The target is the flagellar protein FlgN from Actinomycetota: MTTPAESDRANVFAALCNALWSHRSTMAELAYHLRSQHAASLAGRLTDVTTATQQLLACEERLAAAQIGVFHAMSELGRHVPAIDPSMSLVECSSVLDDVESTILQDHIELYREQIADLTHAARLVADDSGQVLAGLGSDGTSAGVYSRDGKVQSHTSLGLRGTA

The starting design is an 86-residue minibinder with three helices: MRFFRFLRDLFRAIKALAKALKSSKPSPGDSGDPETREFLESILERLARISFFVKALRYMLEPGSDNKAERPEYIRFYIRLVRRAA

Predicted complex (target, then binder):
């Protein structure tokens, strides 16, 4: 027979795990939108790039809400586990939870590391695309004309400059 | 951690792009391409916010002993993010 206090703690920990999963799911969505923008940039579709940028903003807002959800779930866990303060890292939390809870939380932590790496990589693709567009702004295009003079061009096609020309 | 290197490289790339964009302002009499510049400014803002968010996530995951001065910044980022979402 489970006591009400044991059931409450288990429910609060489960709610934290759900918040962590939802938070990572939103991070994956953001990475998807960054890759969509990268793909649109490669295809030279300025309209698609603008749409992807608006979707990035909307996704960032949902990510903020998910982050607040994690903070809220941590606060609730802290009411049942006095050693937990909602400003603690997940690694620190895992050190004060029981063995089962700690094992589950460490699995979540590893999934975060993977998701952060994925998101960072997707952001870098878009940063590299932006660098190519910016390099095109430095060229007035008067005599160089084309970046594709037999494959010797080191700079990539600027998406905006090509679309304008 | 391997993601520290990736994140640091991303921050450096974003800073370099922002500086280069400032330095490439059109000369007087040069119309430039204001649509392309507006797009670059918008995307750099998105990337900067994402990069700062990823930095804050790192502090959520790992102990903050090496980053005690930065933990208040993580909380301020949270609050700013909440206020913009509202």
């Amino acid at each position: 027979m489970t006591t009400p206090a044991e059931s409450d703690r288990a429910n609060v920990f489960a709610a934290l795990c759900n918040a962590l999963w939802s938070h990572r799911s939103t991070m994956a969505e953001l990475a998807y939108h960054l890759r969509s923008q990268h793909a649109a940039s490669l295809a030279g579709r300025l309209t698609d790039v603008t749409t992807a940028t608006q979707q990035l903003l909307a996704c960032e807002e949902r990510l903020a809400a998910a982050q607040i959800g994690v903070f809220h779930a941590m606060s609730e866990l802290g009411r049942h586990v006095p050693a937990i303060d909602p400003s603690m890292s997940l690694v620190e939390c895992s050190s004060v939870l029981d063995d089962v809870e700690s094992t589950i939380l460490q699995d979540h932590i590893e999934l975060y590391r993977e998701q952060i790496a994925d998101l960072t990589h997707a952001a870098r693709l878009v940063a590299d695309d932006s660098g190519q567009v910016l390099a095109g702004l430095g060229s007035d295009g008067t005599s160089a004309g084309v970046y594709s003079r037999d494959g010797k061009v080191q700079s990539h096609t600027s998406l905006g400059l090509r679309g304008t020309a | 951690m391997r993601f520290f290197r990736f994140l640091r490289d991303l921050f450096r790339a974003i800073k370099a792009l922002a500086k280069a964009l400032k330095s490439s302002k059109p000369s007087p009499g040069d119309s430039g391409d204001p649509e392309t510049r507006e797009f670059l400014e918008s995307i750099l803002e998105r990337l900067a916010r994402i990069s700062f968010f990823v930095k804050a996530l790192r502090y959520m995951l790992e102990p903050g002993s090496d980053n005690k001065a930065e933990r208040p910044e993580y909380i301020r980022f949270y609050i700013r993010l909440v206020r913009r979402a509202a």

The site is a largely nonpolar stretch of FlgN's helices, with charged residues such as Glu60 and Arg113 and a loop around Ser89. The binder's second helix runs along it, flanked by the first and third. All structures here are computed, and the effect of each change is inferred from those models rather than measured.

Round 1 tries L17M in the first helix, and the predicted effect is negative. Leucine rests against FlgN's Ala127 and Ser130, while methionine keeps only Ser130. The branched side chain probably fills this spot better than a slender, flexible one. Farther off, the binder's Glu62 loses its hydrogen bond to the target's Ser89. The starting sequence remains the working design.

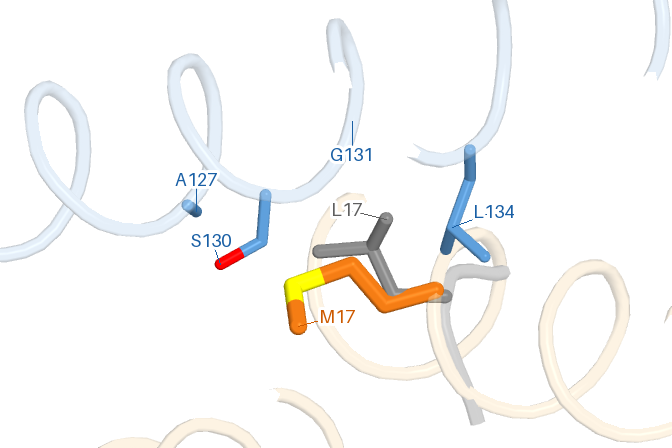
L17M near FlgN's Ala127 and Ser130, with the old side chain in gray, the new one in orange and target residues in blue. In every panel, a dashed line is a polar contact in that particular model; a bond that most other predictions lack is treated as absent in the text.

Round 2, D33S+E35S+R46Y, is expected to give a weaker binder. Positions 33 and 35 have little to do with the target, but Arg46, in the second helix, forms a salt bridge with FlgN's Glu60. Tyrosine reaches the target's Leu30 and Leu56 and hydrogen bonds to the latter's backbone, yet it cannot pair charges. The missing bridge is a plausible cause, though the serines may contribute.

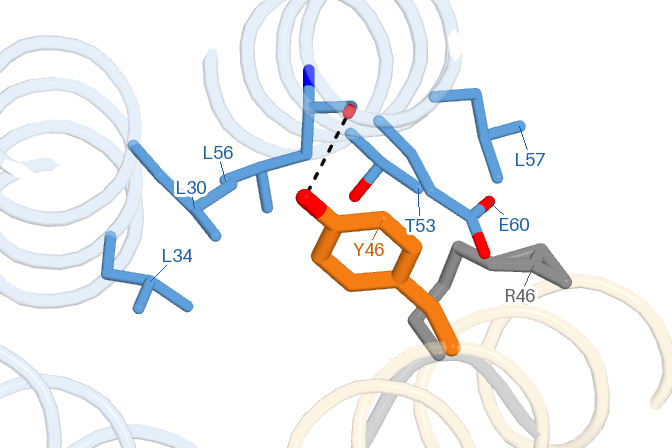
R46Y among the target's Leu30, Leu56, Leu57 and Glu60.

In round 3, L40I is predicted to be tolerated. Isoleucine meets the same FlgN residues as leucine, Ser130, Val133 and Leu134, so this second-helix position seems to accept either branching pattern. With nothing gained, leucine stays.

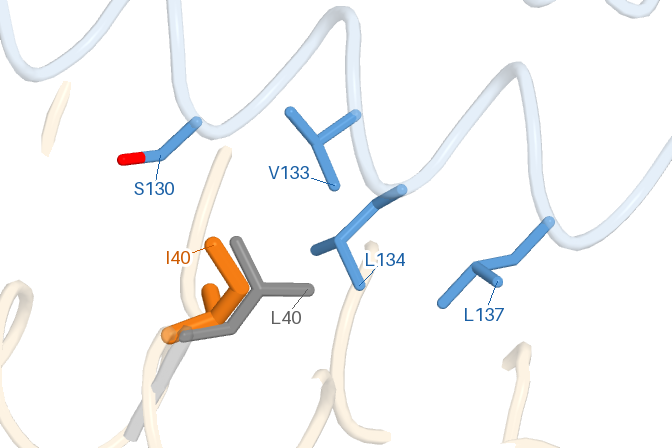
L40I beside FlgN's Ser130, Val133 and Leu134.

Round 4 combines Y59N+M60V+R71E, and the predicted effect is strongly negative. No reliable binding arrangement emerges, so only the old contacts offer clues. Tyr59 just grazes FlgN, but Met60 lies against its His23 and Tyr112, and Arg71 pairs with its Glu92. Valine is shorter and less suited to a helix than methionine, and a glutamate at 71 could repel Glu92. Either might be responsible.

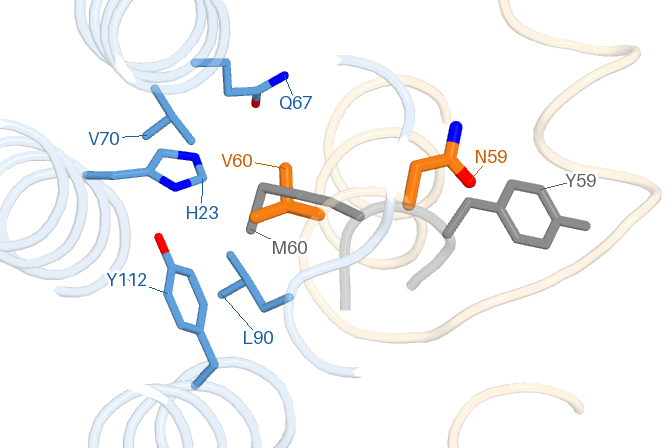
M60V and Y59N, with the target's His23, Leu90 and Tyr112.

Round 5, F6L+L47N+L81I, is predicted to be very damaging, again leaving the binder's placement uncertain. Leu47 normally covers FlgN's Ala123, Val126 and Ala127, where a polar asparagine would find few hydrogen-bond partners. That makes it the likeliest cause, although the changes at Phe6, which skims the target's Thr120, and Leu81, which meets its Ala64, cannot be excluded.

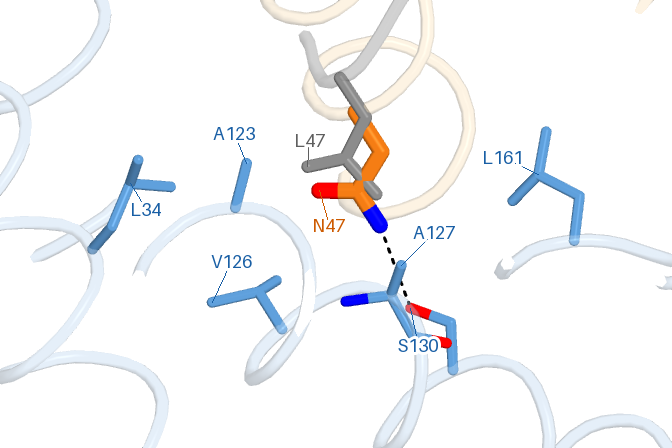
L47N near FlgN's Ala123, Val126 and Ala127.

With A13K+A20G+L21I, round 6 is expected to produce a weaker binder. In the first helix, Ala13 touches FlgN's Arg124, and Ala20 and Leu21 touch its Leu134. None of the replacements keeps a lasting contact, and the binder shifts, pulling its Leu10 off the target's Thr120 and Ala123. Lysine may be repelled by Arg124, and glycine may loosen the helix.

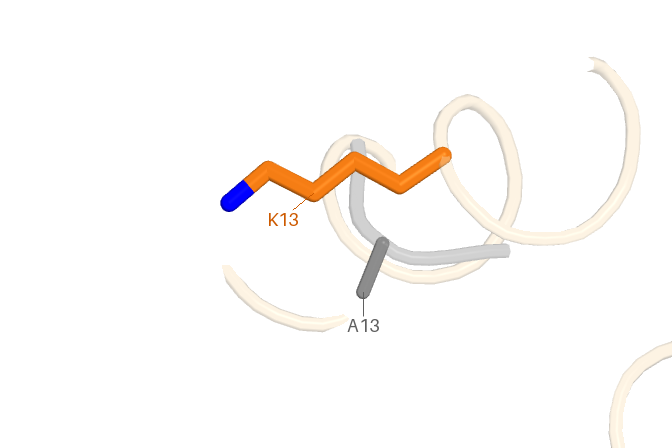
A13K, with the old binder overlaid on the new pose.

Round 7 tests Y78F in the third helix, and the predicted effect is neutral. The ring still leans on FlgN's Gln67 without its hydroxyl, which therefore seems dispensable. The binder's Leu61, Glu62 and Val82 shed contacts at no evident cost. The working design keeps its tyrosine.

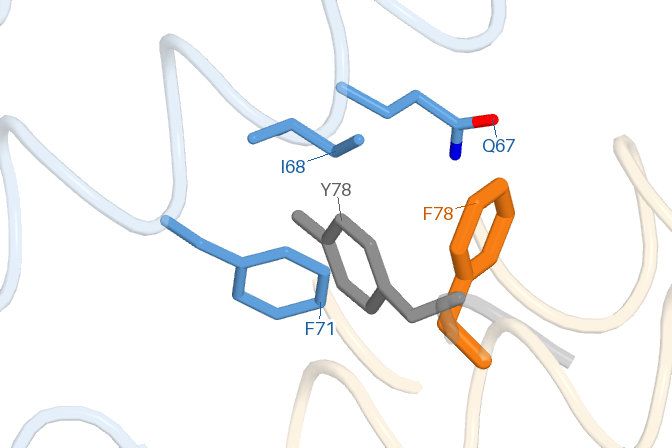
Y78F beside the target's Gln67, Ile68 and Phe71.

Round 8 makes F53Y+M60Q+R71D, which is expected to be a much weaker binder, with no dependable model of the complex. The changes add a hydroxyl to the ring facing FlgN's Leu63, put a polar amide in place of Met60 and set another acid near the target's Glu92. Positions 60 and 71 also changed together in round 4, so their roles remain entangled.

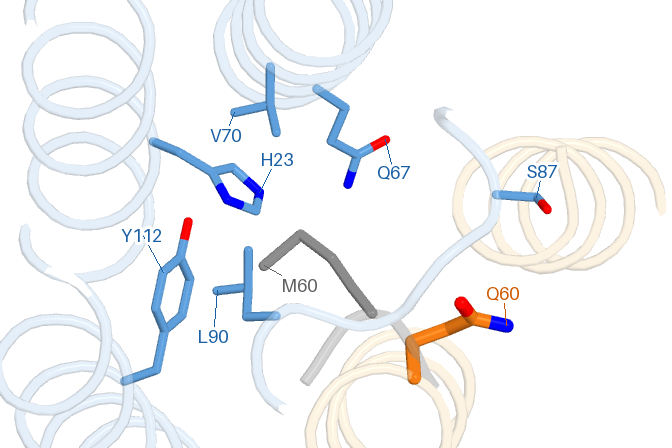
M60Q near FlgN's His23, Leu90 and Tyr112.

In round 9, V54L is predicted to be advantageous. From the second helix, valine reaches only FlgN's Leu119, whereas leucine extends to Ile116 and Thr120 as well. It probably fills space that valine leaves open, and it is also a better helix former. The binder's Ile50 lets go of Leu119, and the Glu62 hydrogen bond to Ser89 disappears again, suggesting that this bond is expendable. This becomes the working design.

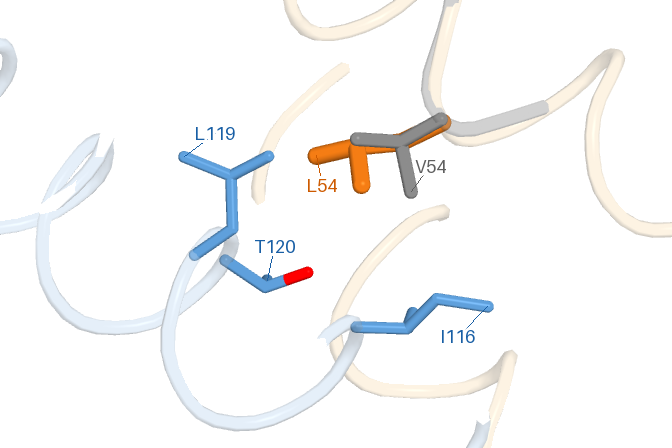
V54L against the target's Ile116, Leu119 and Thr120.

Round 10 tries R71I, which is predicted to be tolerated. In the current working design, this third-helix arginine only brushes FlgN's Ser87, and isoleucine does the same. A positive charge looks unnecessary here, though that leaves open whether an acid is harmful. Arginine is retained.

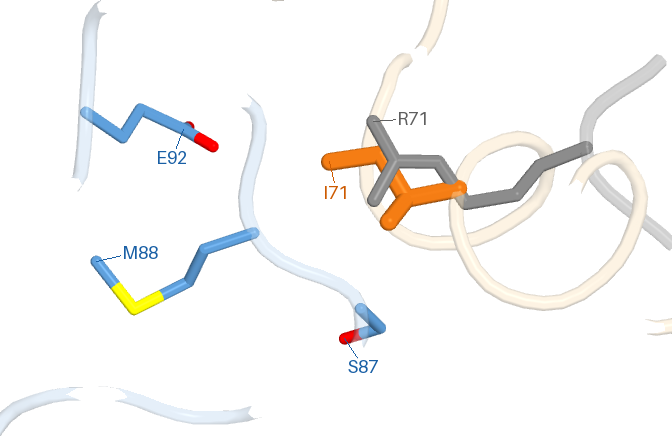
R71I near FlgN's Ser87, Met88 and Glu92, with the old binder overlaid on the new pose.

For round 11, D33L+L47M+F53L, the predicted effect is sharply negative. Position 33 stays on the fringe, near FlgN's Leu137. Met47 gains the target's Leu34 but gives up Ala127, while Leu53 gains Glu60 but loses the phenylalanine's contact with His23. The binder's Leu54 also slips off Ile116. Both second-helix replacements are nonpolar, so shape may matter as much as greasiness, although no single change can be blamed.

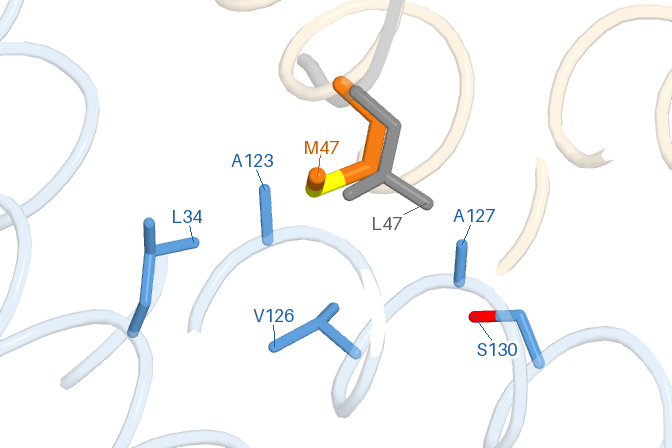
L47M among the target's Leu34, Ala123, Val126 and Ala127.

Round 12, F4L, leaves predicted binding about where it was. Neither side chain holds a consistent contact with FlgN in this comparison, which may explain the indifference. Contacts elsewhere shuffle a little, and Phe4 stays.

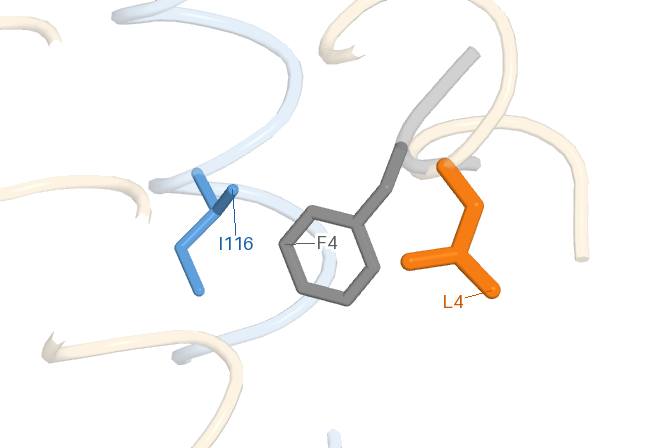
F4L near FlgN's Ile116.

Round 13 brings S24L+L61M+R71L, and the set is predicted to be tolerated. Leu24 reaches FlgN's Leu137 and Gly138. Met61 preserves the backbone hydrogen bond to the target's Val91 and the contact with Tyr112, adding Arg113 and Ile116, while Leu71 drifts clear. The extra contacts bring no net benefit, and the set is not adopted.

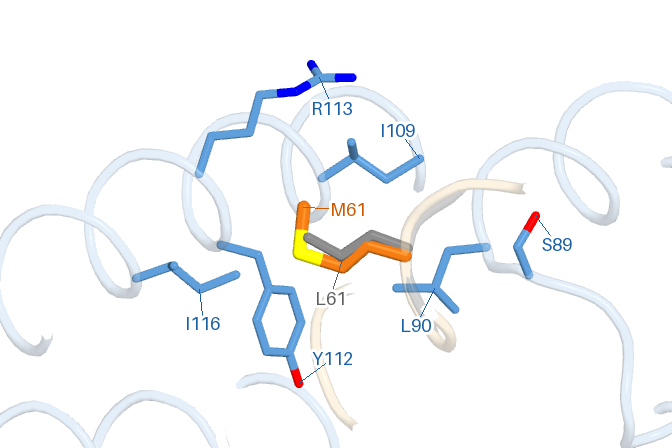
L61M beside the target's Tyr112, Arg113 and Ile116.

Round 14, F3E+F6E+L7V, is expected to yield a stronger binder. At the start of the first helix, Glu3 keeps the phenylalanine's contact with FlgN's Arg113 and adds Ile116. Val7 settles onto the target's Thr120, which leucine only skimmed, and Glu6 remains marginal. Acids may suit both the nearby arginine and the helix's amino end, but no new salt bridge appears, and the credit belongs to the group. All three join Leu54 in the working design.

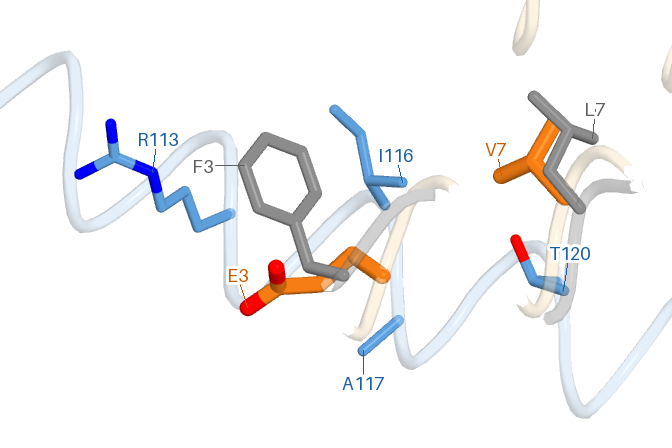
F3E and L7V near FlgN's Arg113, Ile116 and Thr120.

In round 15, the predicted effect of A20R is neutral. Arginine lies along FlgN's Leu134, which alanine now scarcely reaches. This edge of the interface apparently has room for a long side chain without rewarding it, so alanine stays.

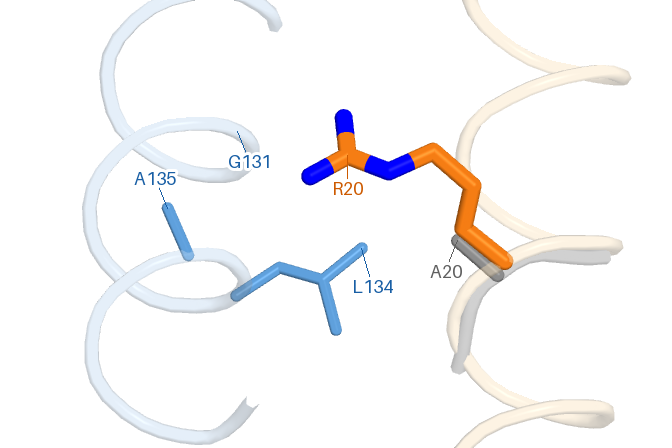
A20R beside the target's Gly131, Leu134 and Ala135.

Round 16 shortens an acid in the loop after the second helix with E62D, and this is predicted to be tolerated. The salt bridge to FlgN's Arg113 gives way to a contact with Val91, while the binder's Pro63 moves from the target's Val91 and Glu92 to Ser89. The loop seems able to adjust, and glutamate is kept.

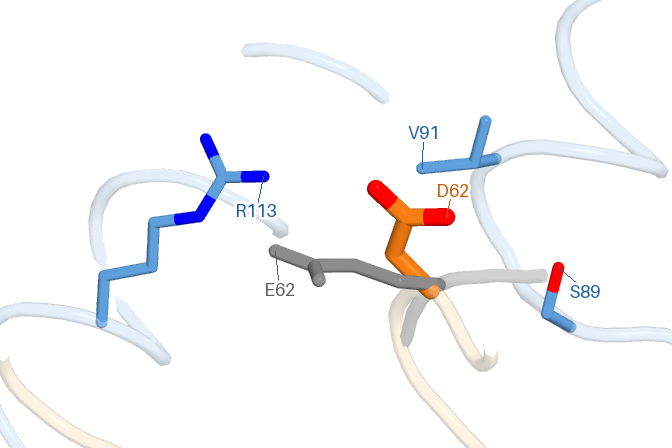
E62D near FlgN's Ser89, Val91 and Arg113.

Round 17, R49V, is expected to bind about as well as the working design. Valine still touches FlgN's Glu60 but forfeits the salt bridge. The binder's Arg46 also pairs with that glutamate, which may make Arg49 redundant. The change is not carried forward.

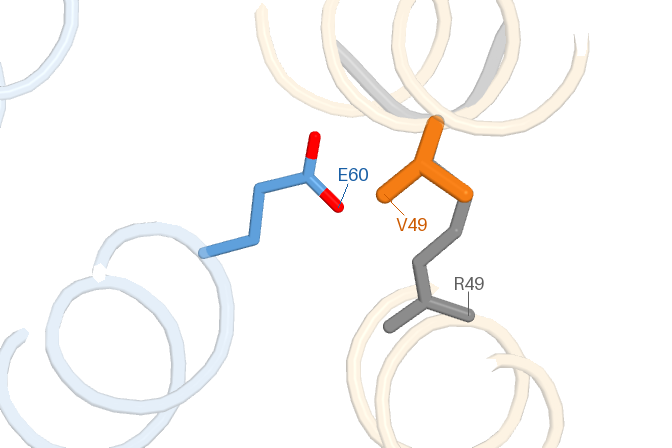
R49V next to the target's Glu60.

Round 18 trims the third helix with L81A, and the predicted effect is negligible. Leucine by now only grazes FlgN's Gln67, and alanine falls out of reach, so there seems to be little to lose. Leucine remains.

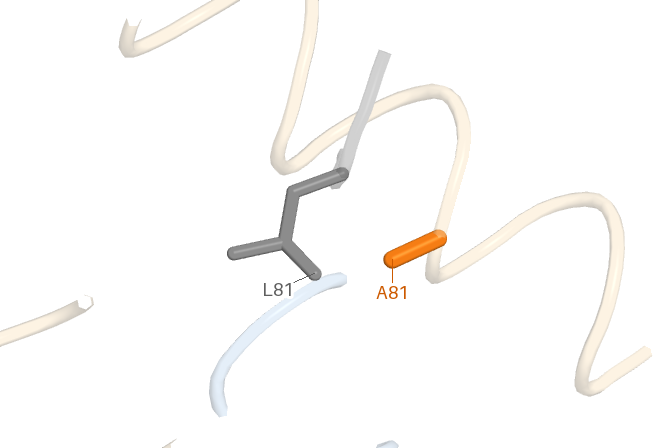
L81A, with the old binder overlaid on the new pose.

The best design overall comes from round 14 and carries F3E+F6E+L7V+V54L. It has a confidently modelled interface and is expected to be a much stronger binder than the start: MREFREVRDLFRAIKALAKALKSSKPSPGDSGDPETREFLESILERLARISFFLKALRYMLEPGSDNKAERPEYIRFYIRLVRRAA

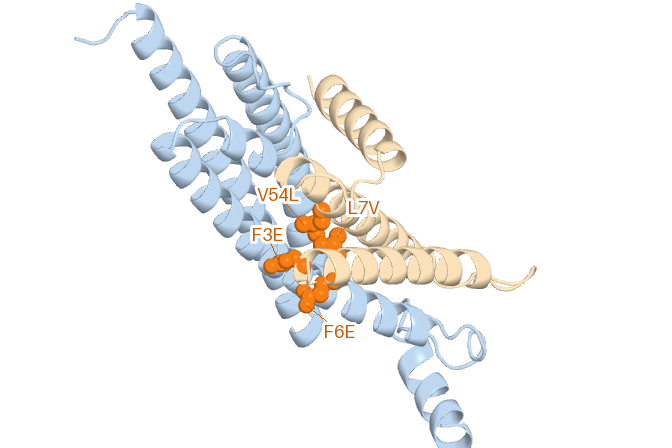
The final complex, with FlgN in pale blue, the binder in pale orange and side chains that differ from the start as orange spheres.

Against FlgN, the predictions favor a well-fitted nonpolar face on the binder's second helix. Leucine beats valine at 54, reaching the target's Ile116, Leu119 and Thr120, and either leucine or isoleucine serves at 40. The binder's Ile50 and Leu57 are part of this face but were never varied. Leu47, Phe53 and Met60 look worth preserving, although they were only replaced alongside other changes. The backbone at 60 and 61 hydrogen bonds to FlgN's Leu90 and Val91.

On the first helix, the models prefer leucine to methionine at 17, and glutamates at 3 and 6 together with valine at 7. Arg46, facing the target's Glu60, appears to be the charge to keep, while the salt bridges from binder positions 49 and 62 can each be spared. Positions 4, 20, 71, 78 and 81 accept some variation. The predictions argue for avoiding polar residues at 47 and 60, acids at 71 and lysine at 13 paired with glycine at 20, though each of these warnings rests on combined changes.